The starting design was a nanobody for which the model found no convincing way to sit on its target, a bacterial toxin of the BrnT family. Every structure and every effect on binding described here came from prediction, not measurement. Residues are numbered sequentially along each chain, not by an antibody scheme.

Target: MNFEWNELKDQRNYKKHGIFFAEAATALFDPHAIQIPDHDSDSSEERFIALGYSIKSRLLIVVYTIRTYVGKEEVYRIISARKATKTEQKQYEK

Starting nanobody: DVQLVESGGGLVQAGGSLGLSCAASGTIFSLNAMGWYRQAPGKQREMVATSFGSTATAYADSAKGRFTISRDNAKNTVYLQMNSLKPEDTAVYYCNYLDFNGDPRSEQYWGQGTQVTVSS

Folding the sequences together gives this model.
């Protein structure tokens, strides 16, 4: 599982939410991570939302896309990340 | 505590290559992420590449296709191979270490930095 992101978006996400994308990527390694519906997407590129625990033991919402480059495996592009709400935590604990 | 020692920085002409290394010592947890950030004068520190252990990596858009991160877990050492260097890659490069130690306030650890200067 390989990742990429825009470095300016990473800086903005940290300022806004206190989450670096390097940490956010680790939440996708959670074997119990779940996918949540993306109700707010206007993008022509399909977006995915994961709910999972990061390496820092924080439950995160991570928005990402999947890109495939010619002759390469899929790469996960991280778009945004934040801490899960209490309601989202209950979905994870189900 | 974790100590990080970077090496391999220096002066290189545009189009050239440079390899960085960072060795971690101290209390090392098996589950960790190690990587490289950089900071140019007047700019904020930004991620360049991160290794999440076995085969998982992350790259900033500016590094993709030119830089390769690798690690030697036996030595707790991470490497950054930088190819096709450009003057805009000129920065102080910092090693970063992040681990799970069971504490929600887990600290990131940073090296002292190594200067990379790319001349035209």
């Amino acid at each position: 599982m390989n990742f990429e992101w825009n470095e300016l978006k990473d800086q903005r996400n940290y300022k806004k939410h206190g989450i670096f994308f390097a940490e956010a990527a680790t939440a996708l390694f959670d074997p119990h991570a779940i996918q949540i519906p993306d109700h707010d997407s206007d993008s022509s590129e399909e977006r995915f939302i994961a709910l999972g625990y990061s390496i820092k033991s924080r439950l995160l919402i991570v928005v990402y896309t999947i890109r495939t480059y010619v002759g390469k495996e899929e790469v996960y592009r991280i778009i945004s990340a934040r801490k899960a709400t209490k309601t989202e935590q209950k979905q994870y604990e189900k | 505590d974790v100590q990080l020692v970077e090496s391999g920085g220096g002066l290189v002409q545009a189009g050239g290559s440079l390899g960085l290394s960072c060795a971690a010592s101290g209390t090392i947890f098996s589950l960790n992420a190690m990587g490289w950030y950089r900071q140019a004068p007047g700019k904020q520190r930004e991620m360049v590449a991160t290794s999440f252990g076995s085969t998982a990596t992350a790259y900033a858009d500016s590094a993709k296709g030119r830089f390769t991160i690798s690690r030697d877990n036996a030595k707790n050492t991470v490497y950054l191979q930088m190819n096709s260097l450009k003057p805009e890659d000129t920065a102080v490069y910092y090693c970063n270490y992040l681990d799970f130690n069971g504490d929600p306030r887990s600290e990131q650890y940073w090296g002292q930095g190594t200067q990379v200067t790319v001349s035209s």

Round 1 made the substitutions Thr55Leu and Ala58Leu in the nanobody's CDR2 loop, where neither residue had reliable contacts. The predicted takeaway was that binding deteriorated. The variant also lacked a settled pose, so contacts could not explain the loss, and the starting design remained the parent sequence.

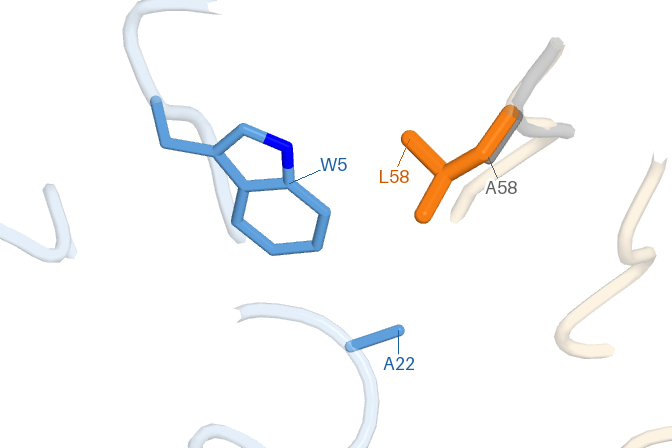
Ala58Leu near target Trp5 and Ala22, with the old binder laid onto the new pose (old side chain gray, new orange, target blue). Throughout, dashed lines are the polar contacts of just the one model drawn; some don't hold up in repeat predictions, and the text doesn't count them.

Round 2 combined Leu31Arg in CDR1 with Phe52Ile in CDR2, again with no established contacts. The computed binding call was a large gain, and both entered the parent sequence. The nanobody now docked, with Arg31 resting against target Ile55 and hydrogen bonding to its backbone, and Ile52 against target Trp5 and Ala22. A branched hydrocarbon plausibly suited that nonpolar patch, though neither substitution could be credited alone.

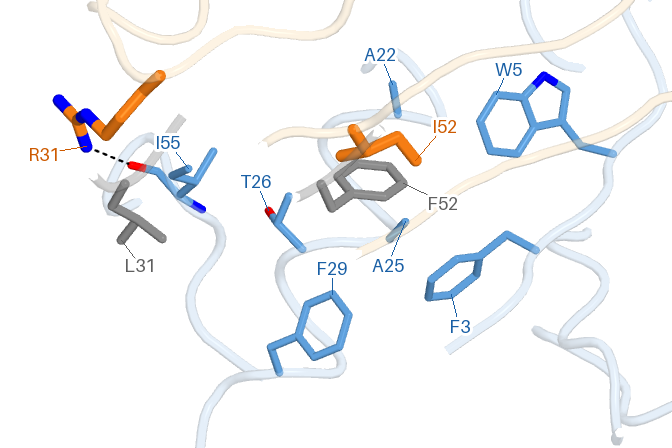
Leu31Arg and Phe52Ile with target residues including Trp5, Ala22 and Ile55.

Round 3 tried Tyr59Phe in CDR2, where the tyrosine formed a backbone-to-backbone hydrogen bond with target Phe3. Removing the hydroxyl was predicted to make binding little different, and the parent sequence stood. Phe59 kept that bond, and the backbone of binder Pro104 gained one to target Arg58. The hydroxyl appeared dispensable.

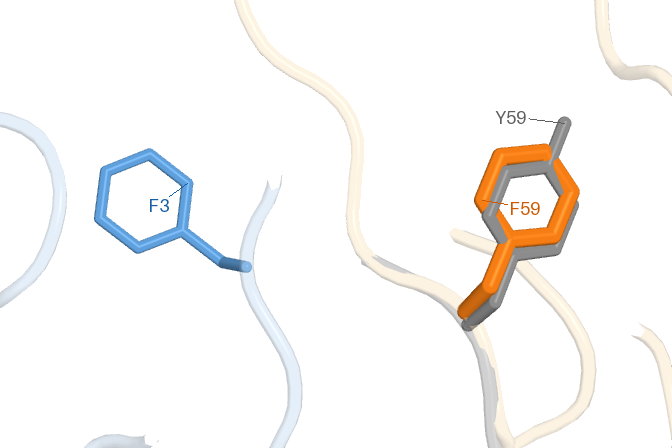
Tyr59Phe beside target Phe3.

Round 4 paired Ala58Ser with Leu98Met in CDR3. The alanine had nestled against target Phe3 and Trp5, and the leucine against target Phe20. Engineered into the parent sequence, the pair greatly loosened modelled binding and was dropped. No dependable pose remained. A hydroxyl among aromatic rings or a more flexible chain beside Phe20 could have been responsible.

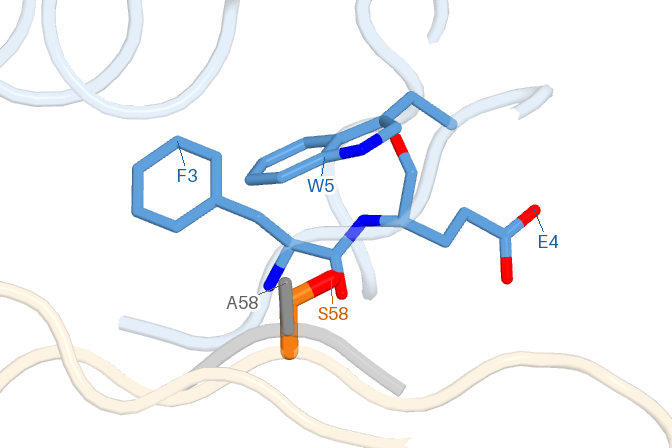
Ala58Ser near target Phe3, Glu4 and Trp5, with the variant laid onto the earlier pose.

Round 5 changed CDR3 with Leu98His and Phe100Asp. Leu98 had touched target Phe20, while Phe100 spanned target Ala22, Glu23, Ile55 and Lys56. For this variant, expected binding was far weaker than the parent's, and it was discarded. The model could no longer place it reliably, perhaps because two hydrophobic contacts became polar and a negative charge landed near Glu23.

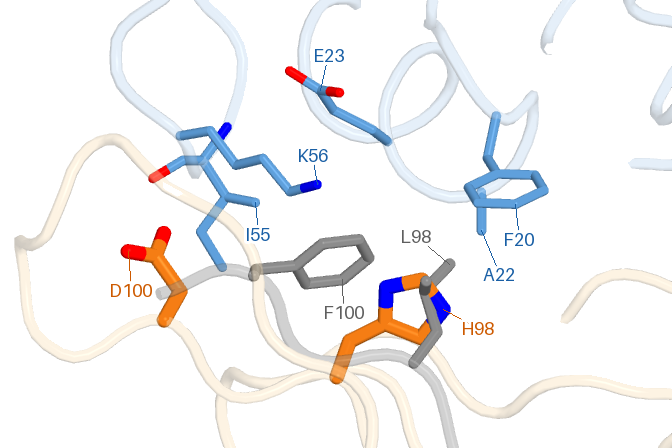
Leu98His and Phe100Asp with target Phe20, Ala22, Glu23, Ile55 and Lys56.

Round 6 tested Arg31Asp and Ile52Phe, replacing the residues that met target Ile55 and the Trp5–Ala22 patch, respectively. The modelled verdict was that binding deteriorated, so neither was kept. Asp31 found no lasting partner, Phe52 lay against target Phe3, Ala25 and Thr26, and binder Phe100 lost target Ala22. The short aspartate may have lacked reach, or the larger ring may have shifted the fit.

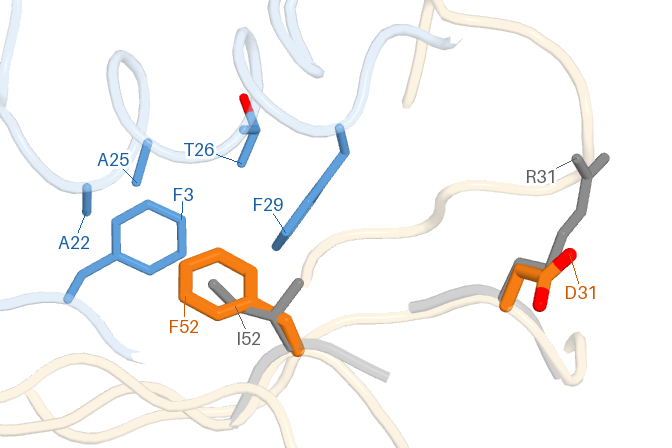
Arg31Asp and Ile52Phe with target Phe3, Ala25 and Thr26, the old binder laid onto the new pose.

Round 7 brought Thr57Phe in CDR2 and Gly102Pro in CDR3. The threonine had hydrogen bonded to target Asn2 and the backbone of Phe3, while the glycine only grazed target Lys56. The predicted call was a gain, and both joined the parent sequence. Phe57 made backbone hydrogen bonds with target Met1 and Phe3, and Pro102 had no persistent contact. Longer backbone pairing or a loop stiffened by proline might have helped.

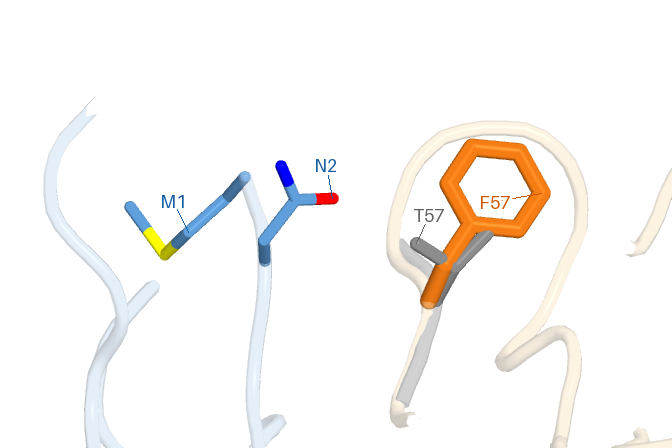
Thr57Phe beside target Met1 and Asn2.

Round 8 introduced Tyr59Asp, at a residue whose backbone bonded to target Phe3. Adding it was predicted to make binding much weaker, and Tyr59 stayed. The pose became uncertain. Since phenylalanine had been tolerated, the ring probably supported this strand-like pairing in a way that a small, charged side chain could not.

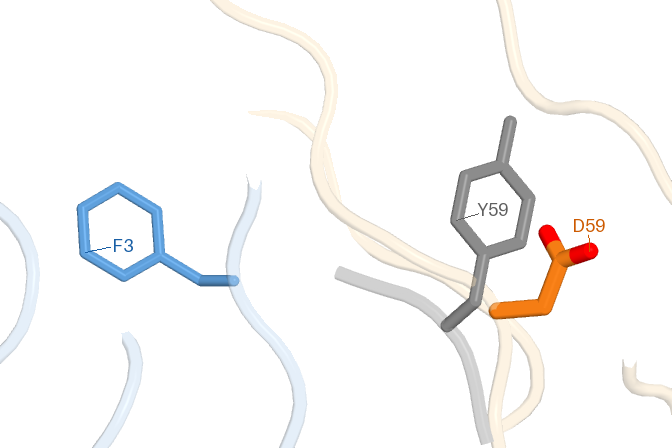
Tyr59Asp beside target Phe3.

Round 9 joined Phe57Leu with Phe100Arg, replacing the backbone partner of target Met1 and Phe3 and the ring lying across target Ala22, Glu23, Ile55 and Lys56. In the model, these substitutions sharply loosened binding, and they were rejected. No trustworthy pose emerged. Arginine, like aspartate, may have been a poor replacement for a broad nonpolar ring, although Leu57 could share the blame.

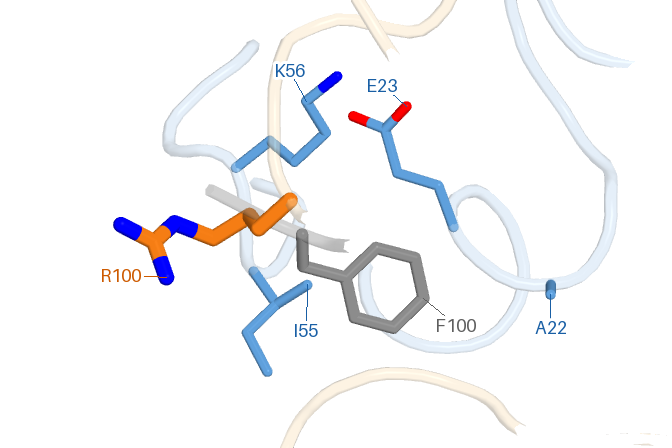
Phe100Arg with target Ala22, Glu23, Ile55 and Lys56, the variant laid onto the earlier pose.

Round 10 applied Tyr59Arg and Leu98Tyr to the residues contacting target Phe3 and Phe20, respectively. Binding was expected to fall far below the parent's, and the pair was set aside. Docking was again unresolved. Position 59 may have missed its ring, or tyrosine may have crowded a site that fitted leucine.

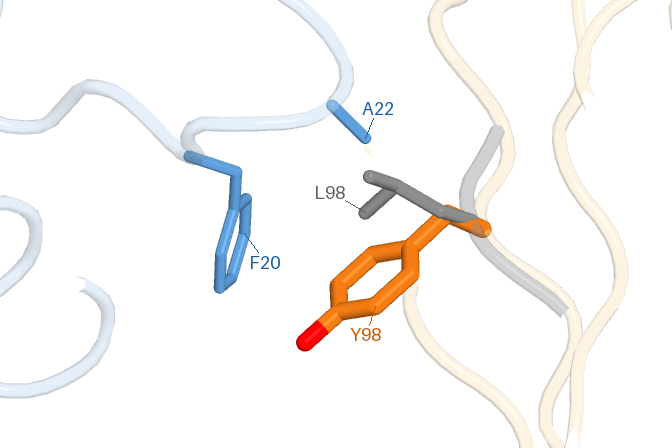
Leu98Tyr near target Phe20 and Ala22, with the variant laid onto the earlier pose.

Round 11 combined Phe57Lys and Ala58Ser in the stretch that lay along target Met1, Phe3 and Trp5. The computed takeaway was a severe deterioration in binding, leaving the parent sequence unchanged. The nanobody adopted a different pose, with Lys57 unengaged and Ser58 just brushing target Glu93. Making this stretch more polar probably undermined its fit against the target's aromatic residues.

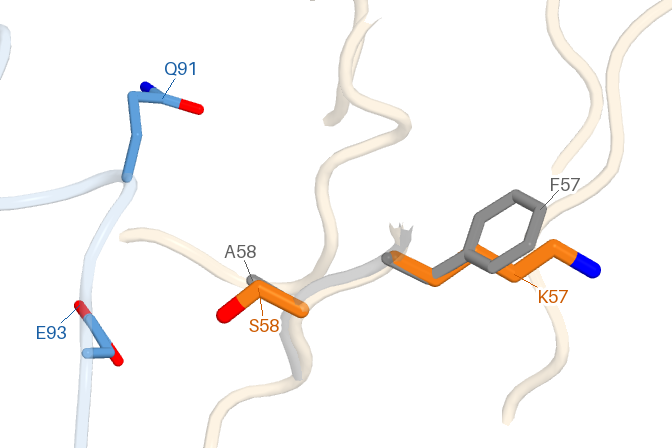
Phe57Lys and Ala58Ser with target Gln91 and Glu93, the old binder laid onto the new pose.

Round 12 made Gly53Leu in CDR2, where the glycine had no consistent target contact. The binding call from the model was a gain, and Leu53 was carried forward. It packed against target Thr26, Phe29 and Ile55. Binder Tyr37 moved from target Glu7 to Gln11 and hydrogen bonded to Asp10, while Arg31 lost its hydrogen bond. A sizeable nonpolar side chain in place of flexible glycine may have improved the overall seating.

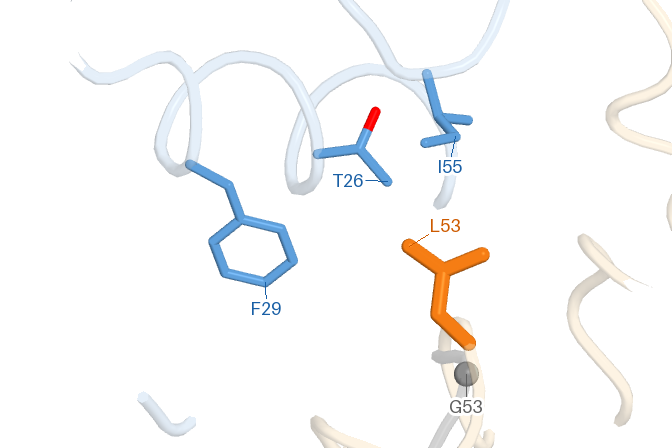
Gly53Leu with target Thr26, Phe29 and Ile55.

Round 13 tried Ile52Thr and Phe100Pro. Both original residues had touched target Ala22, with Ile52 also reaching Trp5 and Phe100 reaching Glu23, Ile55 and Lys56. The pair was predicted to make binding much weaker and was not retained. The model lost its settled pose, plausibly because both replacements offered less hydrophobic surface, and proline also constrains the backbone.

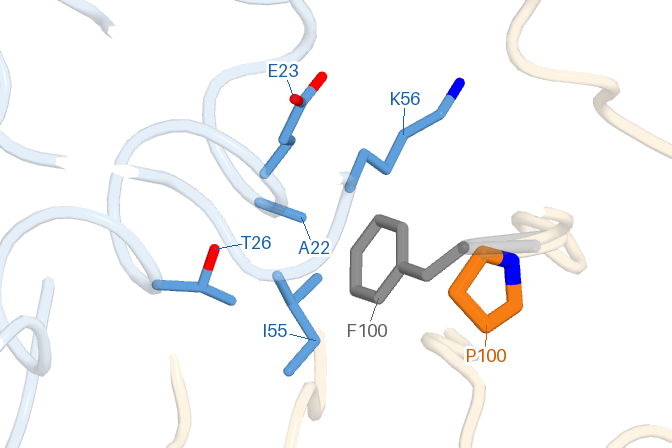
Phe100Pro near target Ala22, Glu23, Thr26, Ile55 and Lys56, with the variant laid onto the earlier pose.

Round 14 tested Arg31Leu with Thr55Ala. The arginine had leaned on target Ile55, while binder Thr55 had no regular partner. Built into the parent sequence, they loosened predicted binding and were dropped. Leu31 still met Ile55 and Ala55 skimmed target Met1, but binder Tyr37 lost target Asp10 and Gln11. That distant shift may have mattered more than the local changes.

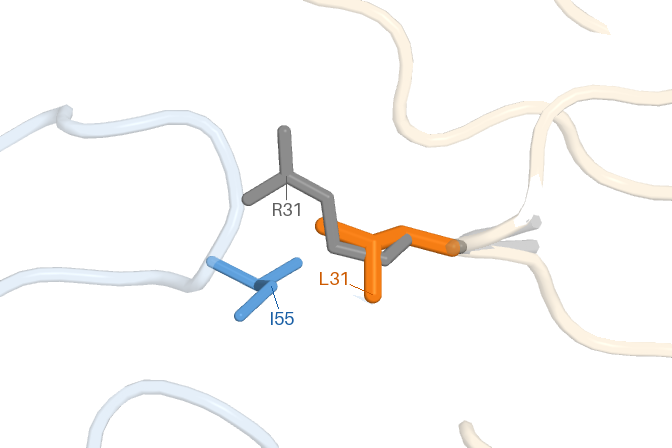
Arg31Leu beside target Ile55.

Round 15 made Gln108Leu in CDR3, where the glutamine lay against target Phe20. Expected binding was weaker than the parent's, so Gln108 stayed. Leucine still touched Phe20, and the local contacts did not explain the loss. Binder Tyr37 again gave up target Asp10 and Gln11, suggesting a small change in seating.

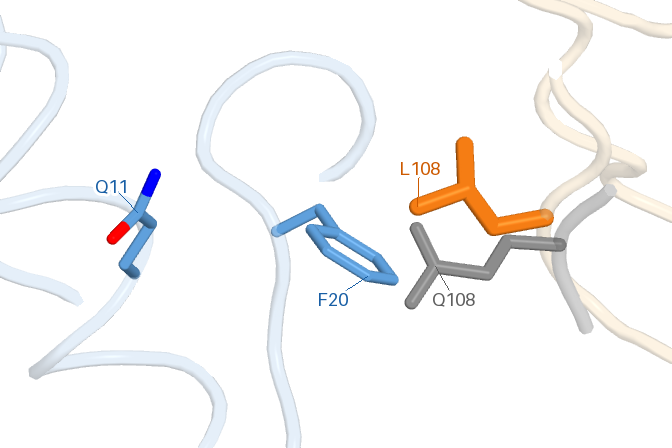
Gln108Leu with target Gln11 and Phe20.

Round 16 tried Leu53Met, replacing the side chain set against target Thr26, Phe29 and Ile55. The predicted result was that binding held about steady, and Leu53 was retained. Met53 made no stable contact, binder Ile52 lost target Trp5, and binder Glu107 gained target Tyr14. These contacts did not readily explain the tie, which suggested that leucine's particular packing was not essential.

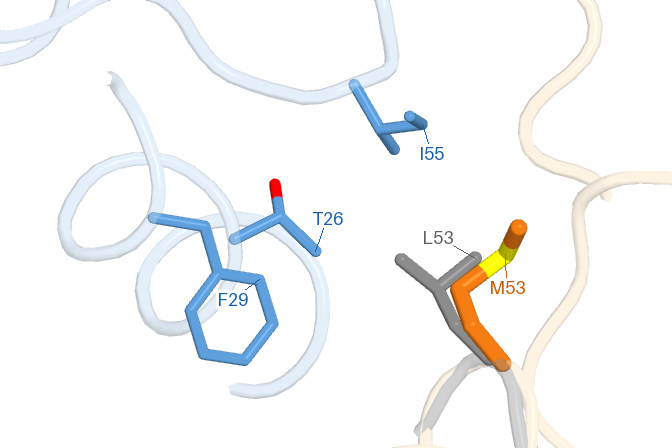
Leu53Met with target Thr26, Phe29 and Ile55.

The best design came from round 12 and carried Leu31Arg, Phe52Ile, Gly53Leu, Thr57Phe and Gly102Pro. It had a confidently modelled interface and was predicted to bind far better than the start.

Final nanobody: DVQLVESGGGLVQAGGSLGLSCAASGTIFSRNAMGWYRQAPGKQREMVATSILSTAFAYADSAKGRFTISRDNAKNTVYLQMNSLKPEDTAVYYCNYLDFNPDPRSEQYWGQGTQVTVSS

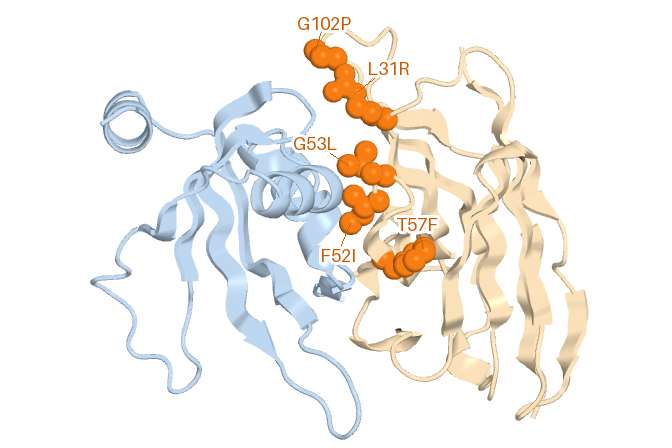
The whole final complex, with the target pale blue, the binder pale orange and side chains that differ from the start as orange spheres.

The predictions favored a binder that paired its CDR2 backbone with target Phe3 and Trp5, using Phe57, a small nonpolar Ala58 and an aromatic ring at 59. They also favored hydrophobic cover nearby: Ile52 on target Trp5 and Ala22, leucine or methionine at 53, Leu98 on target Phe20, and Phe100 across target Ala22, Glu23, Ile55 and Lys56. Arg31 lay against target Ile55, and Pro102 came along without a steady contact.

Polar contacts completed the modelled interface. Binder Tyr37 hydrogen bonded to target Asp10 and Gln11, and binder Asp61, Lys64 and Glu107 formed salt bridges with target Arg77, Glu4 and Lys56, respectively, though none of these four positions was varied. The predictions argued against aspartate at 59, leucine at 108, and charged or more polar replacements at 52, 57, 58, 98 and 100, with the caution that this last group was only ever changed in pairs.